# Fitting a minibinder to the helices of an LXG domain-containing protein

The helical surface of this LXG domain-containing protein mixes hydrocarbon side chains with acidic and basic ones. A binder must bury nonpolar surface there without stripping water from charges it cannot pair. Every structure and outcome here is a computational prediction, and none has been measured.

The target sequence is: MQKYRDIMVQVIDLTSTMIEGTTHMQVLLKEGKFEQSIILFEDVMKAYAAVERSVAPVLVELEQEDVQGQLVKVRESLELVVSAFEKKEFAHSKELLQFGLIPALKKTEAQFTNAFSTYLVS

The 67-residue starting binder is: MSEVEKFFEEFEKNIDKYTSDEILKKDPPKLIYKYLKLLKKNGYKSSKSSSKFSKKILKDIEKLENL

This is the structural model for those sequences.
């Protein structure tokens, strides 16, 4: 389980970093810096892919179906932001960040922390 | 080929390694690939970000992938 402990720690840390990045995307969109927000979103997407890939075997072994379902919600929220950016609907994308993606990421971080807590107390 | 496209190709190559649940097989590579097509369609170039948030994100990805 030691390899899984390291993955658990880093997945929580990366999810926290995604929230910081996504919050900065809100600032960029408010300032009219749409290209910079789109570029930062690319890195948020890469981070999601890394989290999902790395945590998958851990969630299966720990039978954490609720957390697996929460990752699907994050992916769906990411898809909505992609669609808004594709249509250049930047006012809508701000709302999708504030009310969709950021809350989903925060819930995911809390669920990771809760699900992994007994393995990280040493 | 852009750095984004290279990242997606490497990710797709390795996804079966990490995905054992059908819910999680619902398609992180396709989402990322759709985003890459969006960048190309709208004339945006993928580039290295100079943002401190991008640098931290990429560093944390590297730490996770080296475990």
């Amino acid at each position: 389980m030691q390899k899984y402990r390291d993955i658990m720690v880093q997945v929580i840390d990366l999810t926290s970093t995604m929230i910081e990045g996504t919050t900065h995307m809100q600032v960029l969109l408010k300032e009219g810096k749409f290209e910079q927000s789109i570029i930062l979103f690319e890195d948020v997407m890469k981070a999601y892919a890394a989290v999902e890939r790395s945590v998958a075997p851990v969630l299966v072994e720990l039978e954490q179906e609720d957390v697996q379902g929460q990752l699907v919600k994050v992916r769906e929220s990411l898809e909505l932001v992609v669609s808004a950016f594709e249509k250049k609907e930047f006012a809508h994308s701000k709302e999708l960040l504030q009310f969709g993606l950021i809350p989903a990421l925060k819930k995911t971080e809390a669920q990771f922390t809760n699900a992994f807590s007994t393995y990280l107390v040493s | 080929m852009s750095e984004v496209e290279k990242f997606f190709e490497e990710f797709e190559k390795n996804i079966d390694k990490y995905t054992s649940d059908e819910i999680l097989k619902k398609d992180p590579p396709k989402l990322i690939y759709k985003y890459l097509k969006l960048l190309k369609k709208n004339g945006y170039k993928s580039s290295k970000s100079s943002s401190k948030f991008s640098k931290k994100i990429l560093k944390d990805i590297e730490k996770l992938e080296n475990l």

All replacements are in the binder, and each mutant is compared with the template, the best design so far. The starting template has no reliable pose on the target, so its residues have no assignable contacts.

1. F53→Q + I57→R puts polar side chains at two hydrophobic positions of binder helix 4. The mutant ranks lower, and its placement stays uncertain. Loss of nonpolar surface is a possible cause, but the two replacements cannot be judged separately.

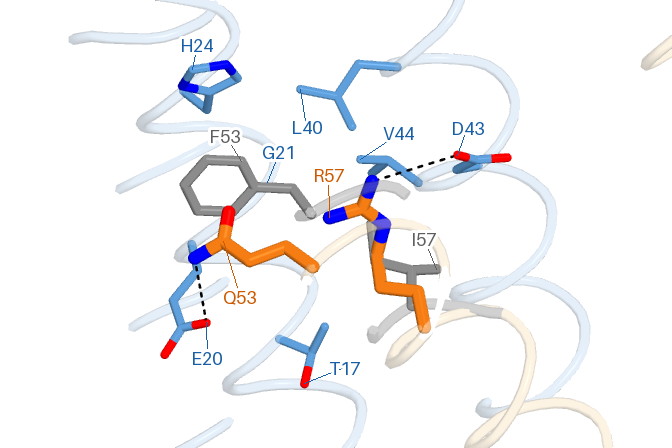
F53→Q + I57→R near target T17, H24, L40 and D43, with old side chains gray, new ones orange and target residues blue. The close-ups each come from a single predicted structure, whose polar contacts are dashed; a bond that most other predictions lack is treated as absent in the text.

2. Y35→A cuts a tyrosine in helix 3 back to a methyl group. Predicted binding is weaker. No dependable pose emerges, so the value of the lost ring and hydroxyl can only be inferred.

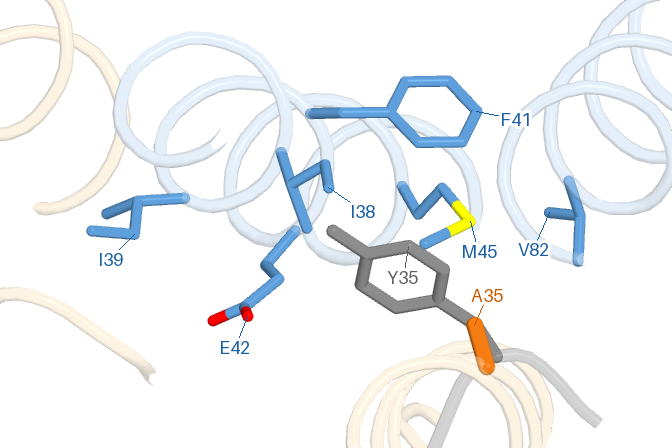
Y35→A with target I38, F41, E42 and M45.

3. Y35→H offers a smaller, more polar ring at the same position. The ranking is about the same, and the template stays. The mutant does adopt a pose, with H35 against target E79 and V82. Set beside alanine, histidine suggests that a ring is useful here.

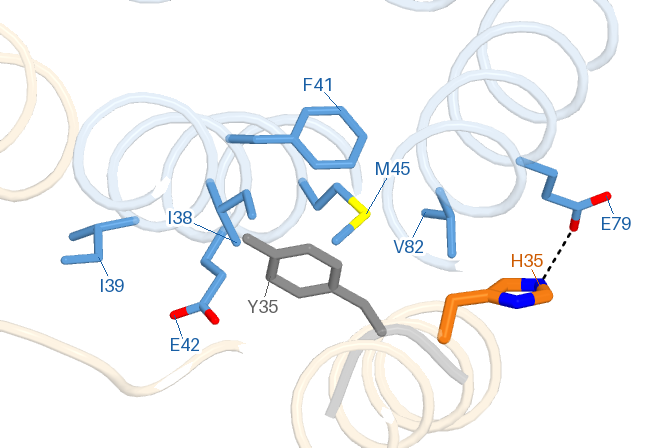
Y35→H with target E42, M45, E79 and V82.

4. L31→Y + F53→E adds an aromatic ring to helix 3 and exchanges one in helix 4 for a carboxylate. Predicted binding is essentially unchanged, and neither replacement is kept. E53 lies against target G21, H24 and L40, while Y31 finds no lasting partner. Both may be neutral, or their effects may cancel.

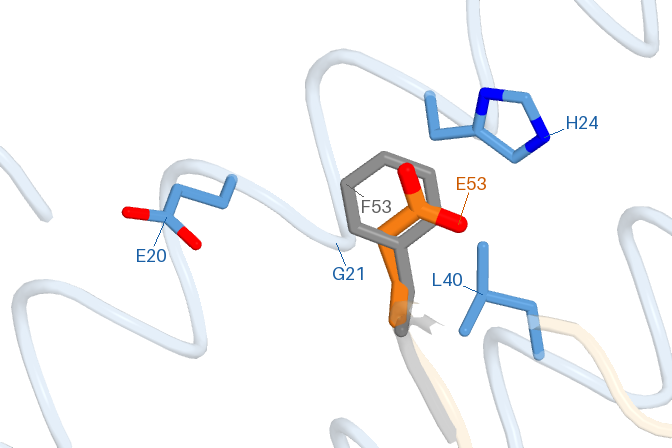
F53→E with target E20, G21, H24 and L40.

5. L64→F places a larger, flat side chain near the end of helix 4. This is predicted to weaken binding. The pose remains unresolved, but since both residues are hydrophobic, size or shape is the likelier difficulty.

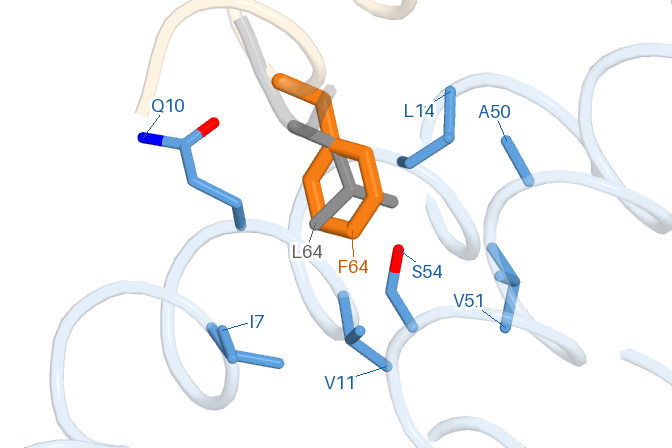
L64→F with target I7, V11, A50 and S54.

6. I57→N trades a branched hydrocarbon for a short amide. The mutant ranks lower, again without a settled pose. Both polar substitutions at 57 occur in poorer designs, which suggests a need for nonpolar character.

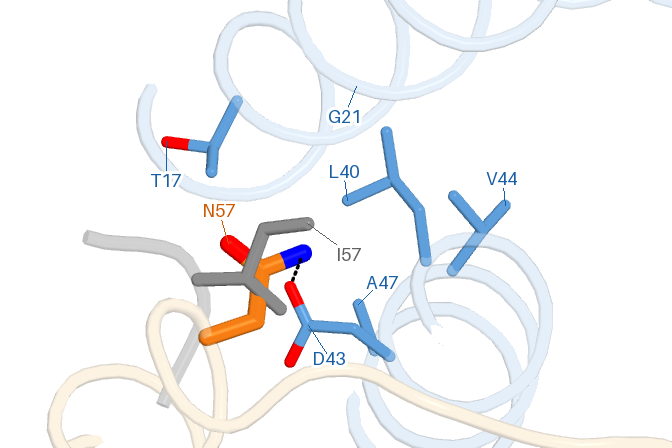
I57→N with target T17, L40, D43 and A47.

7. Y44→F + L64→V removes a hydroxyl from a binder loop and shortens the leucine in helix 4. Predicted binding is weaker, with no firm placement to explain why. Valine's shorter reach and lower helix propensity could contribute, as could the missing hydroxyl.

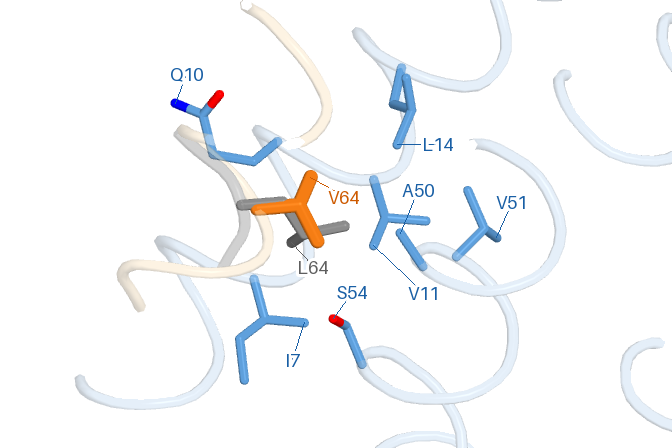
L64→V with target I7, V11, A50 and S54.

8. Y18→E + K63→H makes a loop position acidic and removes a full positive charge from helix 4. The ranking hardly moves, and the template is retained. With the pose still undefined, little can be said about either position.

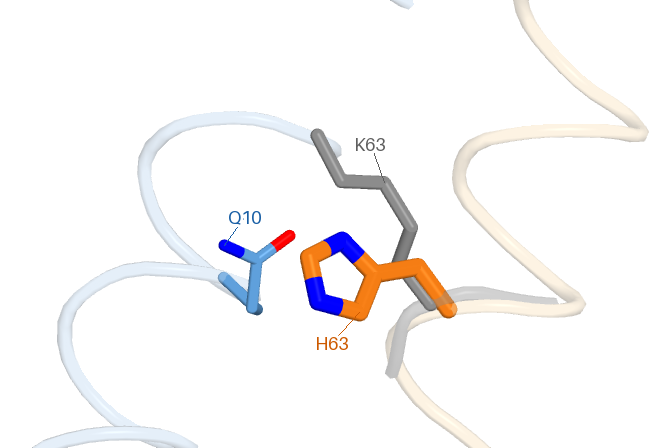
K63→H beside target Q10.

9. I32→L moves a branch point within a side chain of helix 3. The mutant ranks level with the template and is not adopted. L32 touches target K46 in the resulting model, a contact that brings no evident advantage.

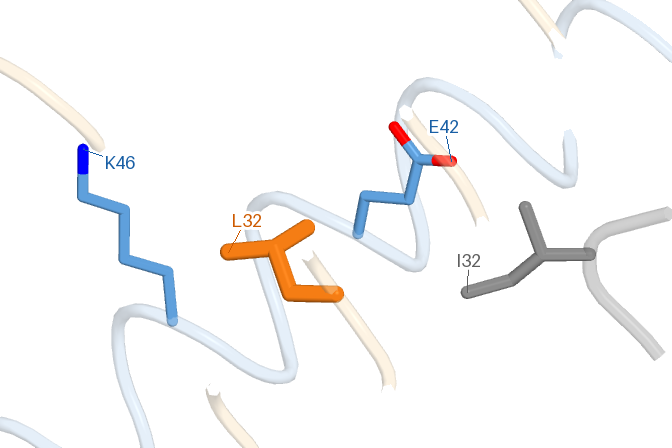
I32→L near target E42 and K46, with the old binder laid onto the new pose.

10. I32→A removes most of that side chain. Predicted binding is again little changed, and isoleucine stays. No reliable pose is found, but tolerance of both leucine and alanine suggests that bulk at 32 matters little in this template.

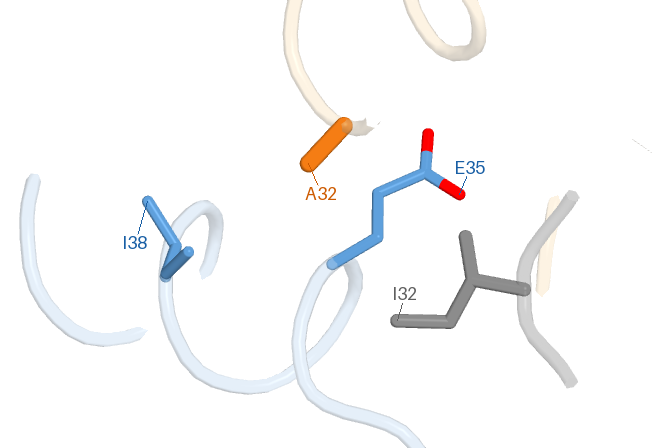
I32→A near target E35 and I38, with the old binder laid onto the new pose.

11. S20→E replaces a small hydroxyl side chain in helix 2 with a longer, acidic one. The mutant ranks higher and becomes the template. It has a defined pose, yet E20 makes no persistent contact with the target, so direct contacts do not explain the gain. Glutamate favors helices more than serine does and may steady the binder's fold.

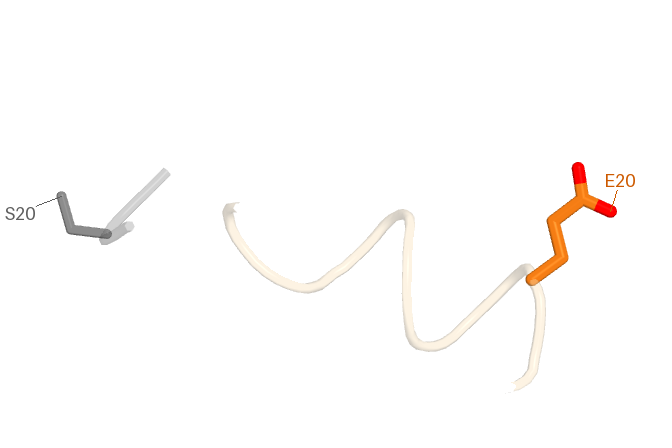
S20→E, with the old binder laid onto the new pose and no target residue close enough to draw.

12. F8→L + L38→D alters two contact residues. F8, in helix 1, rests on target K46, and L38, in helix 3, meets target F85 and E86. The pair is predicted to weaken binding, and the pose becomes uncertain. Aspartate would plausibly suit neither a phenyl ring nor a neighboring carboxylate, although the loss of the F8 ring may also count.

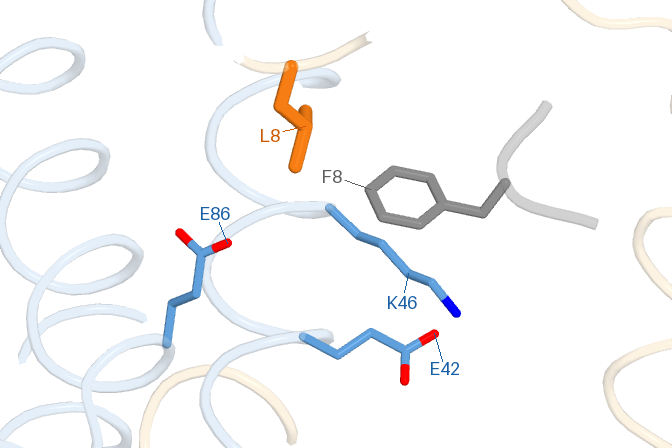
F8→L near target E42, K46 and E86, with the mutant laid onto the earlier pose.

13. K56→N shortens a lysine in helix 4 that lies along target T17 and forms a salt bridge with target E20. The ranking is much the same, so lysine stays. N56 only grazes T17, while binder D60 gains contact with target L14. That contact may compensate, or the ion pair may be worth little in competition with water.

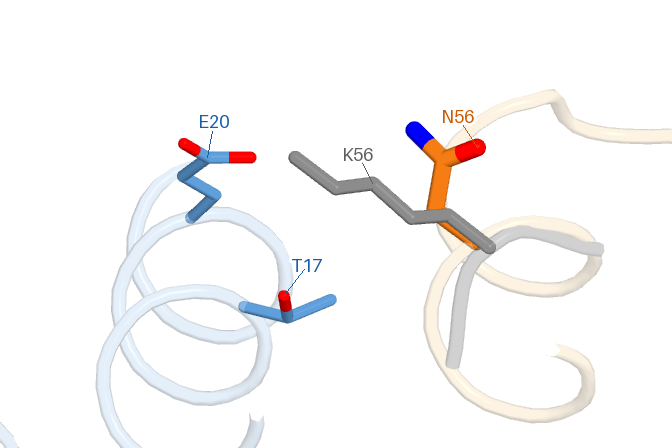
K56→N with target T17 and E20.

14. L64→Q puts an amide of similar size in place of a leucine nestled among target I7, Q10, V11, A50, V51 and S54. Predicted binding is far weaker, and the defined pose is lost. This largely nonpolar pocket probably cannot repay the cost of taking an amide out of water. The earlier phenylalanine and valine mutants suggest that it also selects for shape.

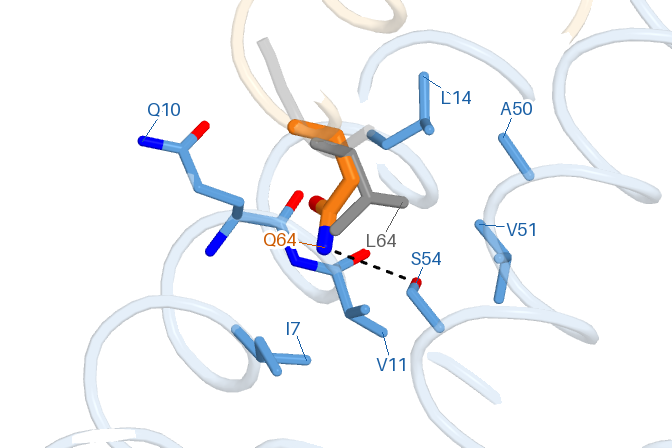
L64→Q with target I7, Q10, V11, A50, V51 and S54.

15. L31→Y + S54→A changes a leucine that touches target M45, L78 and E79, and a serine that hydrogen-bonds to target D43. The mutant ranks far higher and becomes the template. Y31 keeps the leucine's partners and adds target R75 and V82, while A54 brushes target L40 and D43. Binder K34 also gains contact with target E86, and binder Y35 with target I38. The broader ring may cover the surface better, and alanine may stabilize helix 4, but neither is tested alone. Tyrosine at 31 brought no gain in mutant 4, so context may matter.

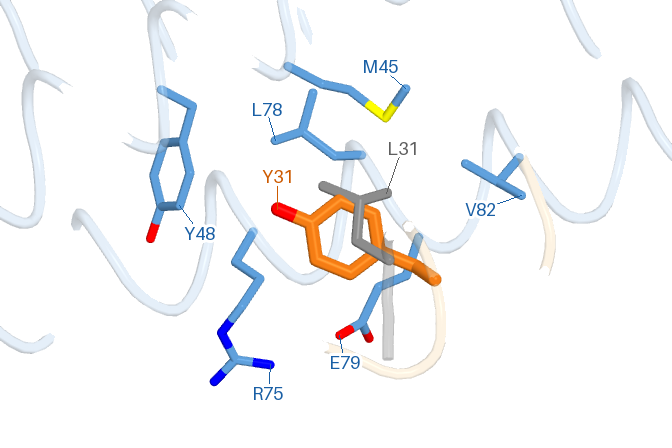
L31→Y with target M45, R75, L78, E79 and V82.

16. F8→L is now made alone, in a template whose F8 spans target E42, M45 and K46. The mutant ranks far lower. L8 retains only K46, and helix 3 rearranges its contacts. Binder Y31 loses target V82, binder K34 moves from target E86 to V82, and binder Y35 exchanges a hydrogen bond to the backbone of target I38 for one to target E42. Leucine is apparently too small to cover the methionine and the aliphatic stems of its charged neighbors.

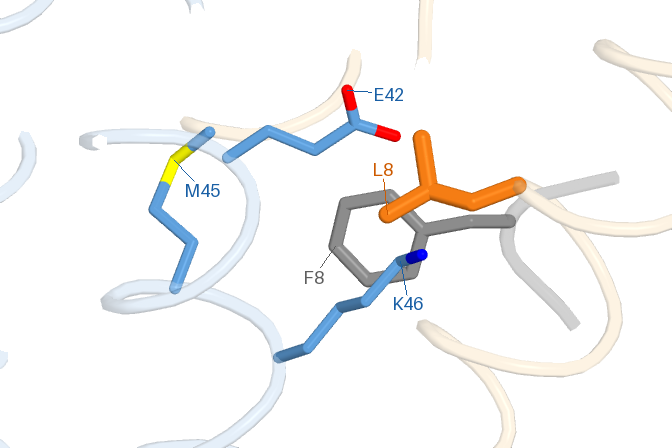
F8→L with target E42, M45 and K46.

17. L36→F enlarges a residue in helix 3 that has no consistent contact with the target. Predicted binding is stronger, and the replacement is kept. F36 reaches target E42, to which binder Y35 now donates a hydrogen bond, while binder L64 loses touch with target V51. The added ring coverage probably helps. The hydrogen bond is a less convincing explanation by itself, since it also appears in mutant 16.

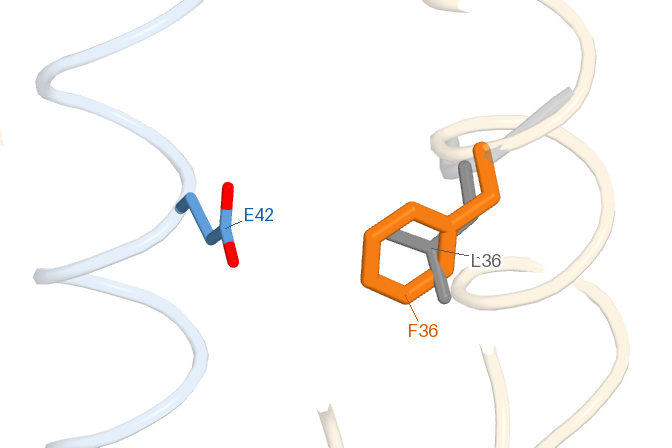
L36→F beside target E42.

The best design carries S20→E + L31→Y + S54→A + L36→F. It ranks far higher than the start, and its interface is predicted with confidence.

Its sequence is: MSEVEKFFEEFEKNIDKYTEDEILKKDPPKYIYKYFKLLKKNGYKSSKSSSKFAKKILKDIEKLENL

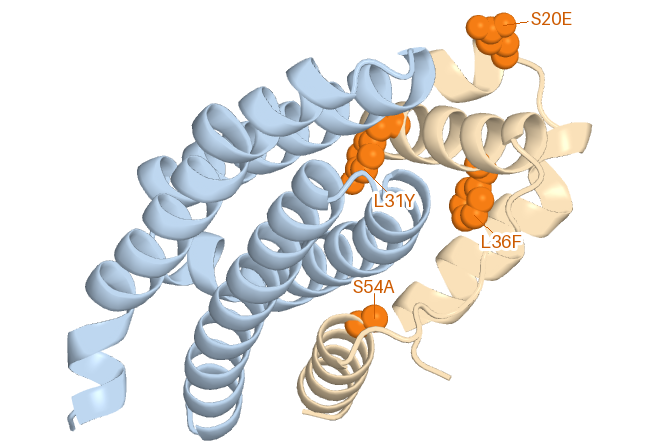
The final complex, with the target pale blue, the binder pale orange and the side chains that differ from the start as orange spheres.

The predictions favor aromatic side chains around target E42 and M45. Binder F8 covers both and K46, Y31 extends from target M45 to L78 and V82, and F36 lies against target E42. Binder Y35 combines packing with hydrogen bonds to target E42 and the backbone of target I38. Nearby, binder L38 rests on target F85.

Along helix 4, they favor leucine at 64 for the pocket formed by target I7, V11 and A50, and isoleucine at 57 against target T17 and D43. Binder F53 and I61 extend this nonpolar face in the model, although neither is tested alone. Individual polar contacts seem less essential: the K56 salt bridge can go with little effect, and the best design lacks the hydrogen bond from binder S54. Away from the interface, glutamate is favored over serine at binder position 20.

The changes to avoid, on these predictions, are leucine at 8, alanine at 35, a polar side chain at 57, and an amide or a ring at 64. Valine at 64 and aspartate at 38 are also suspect, though each is seen only alongside another replacement.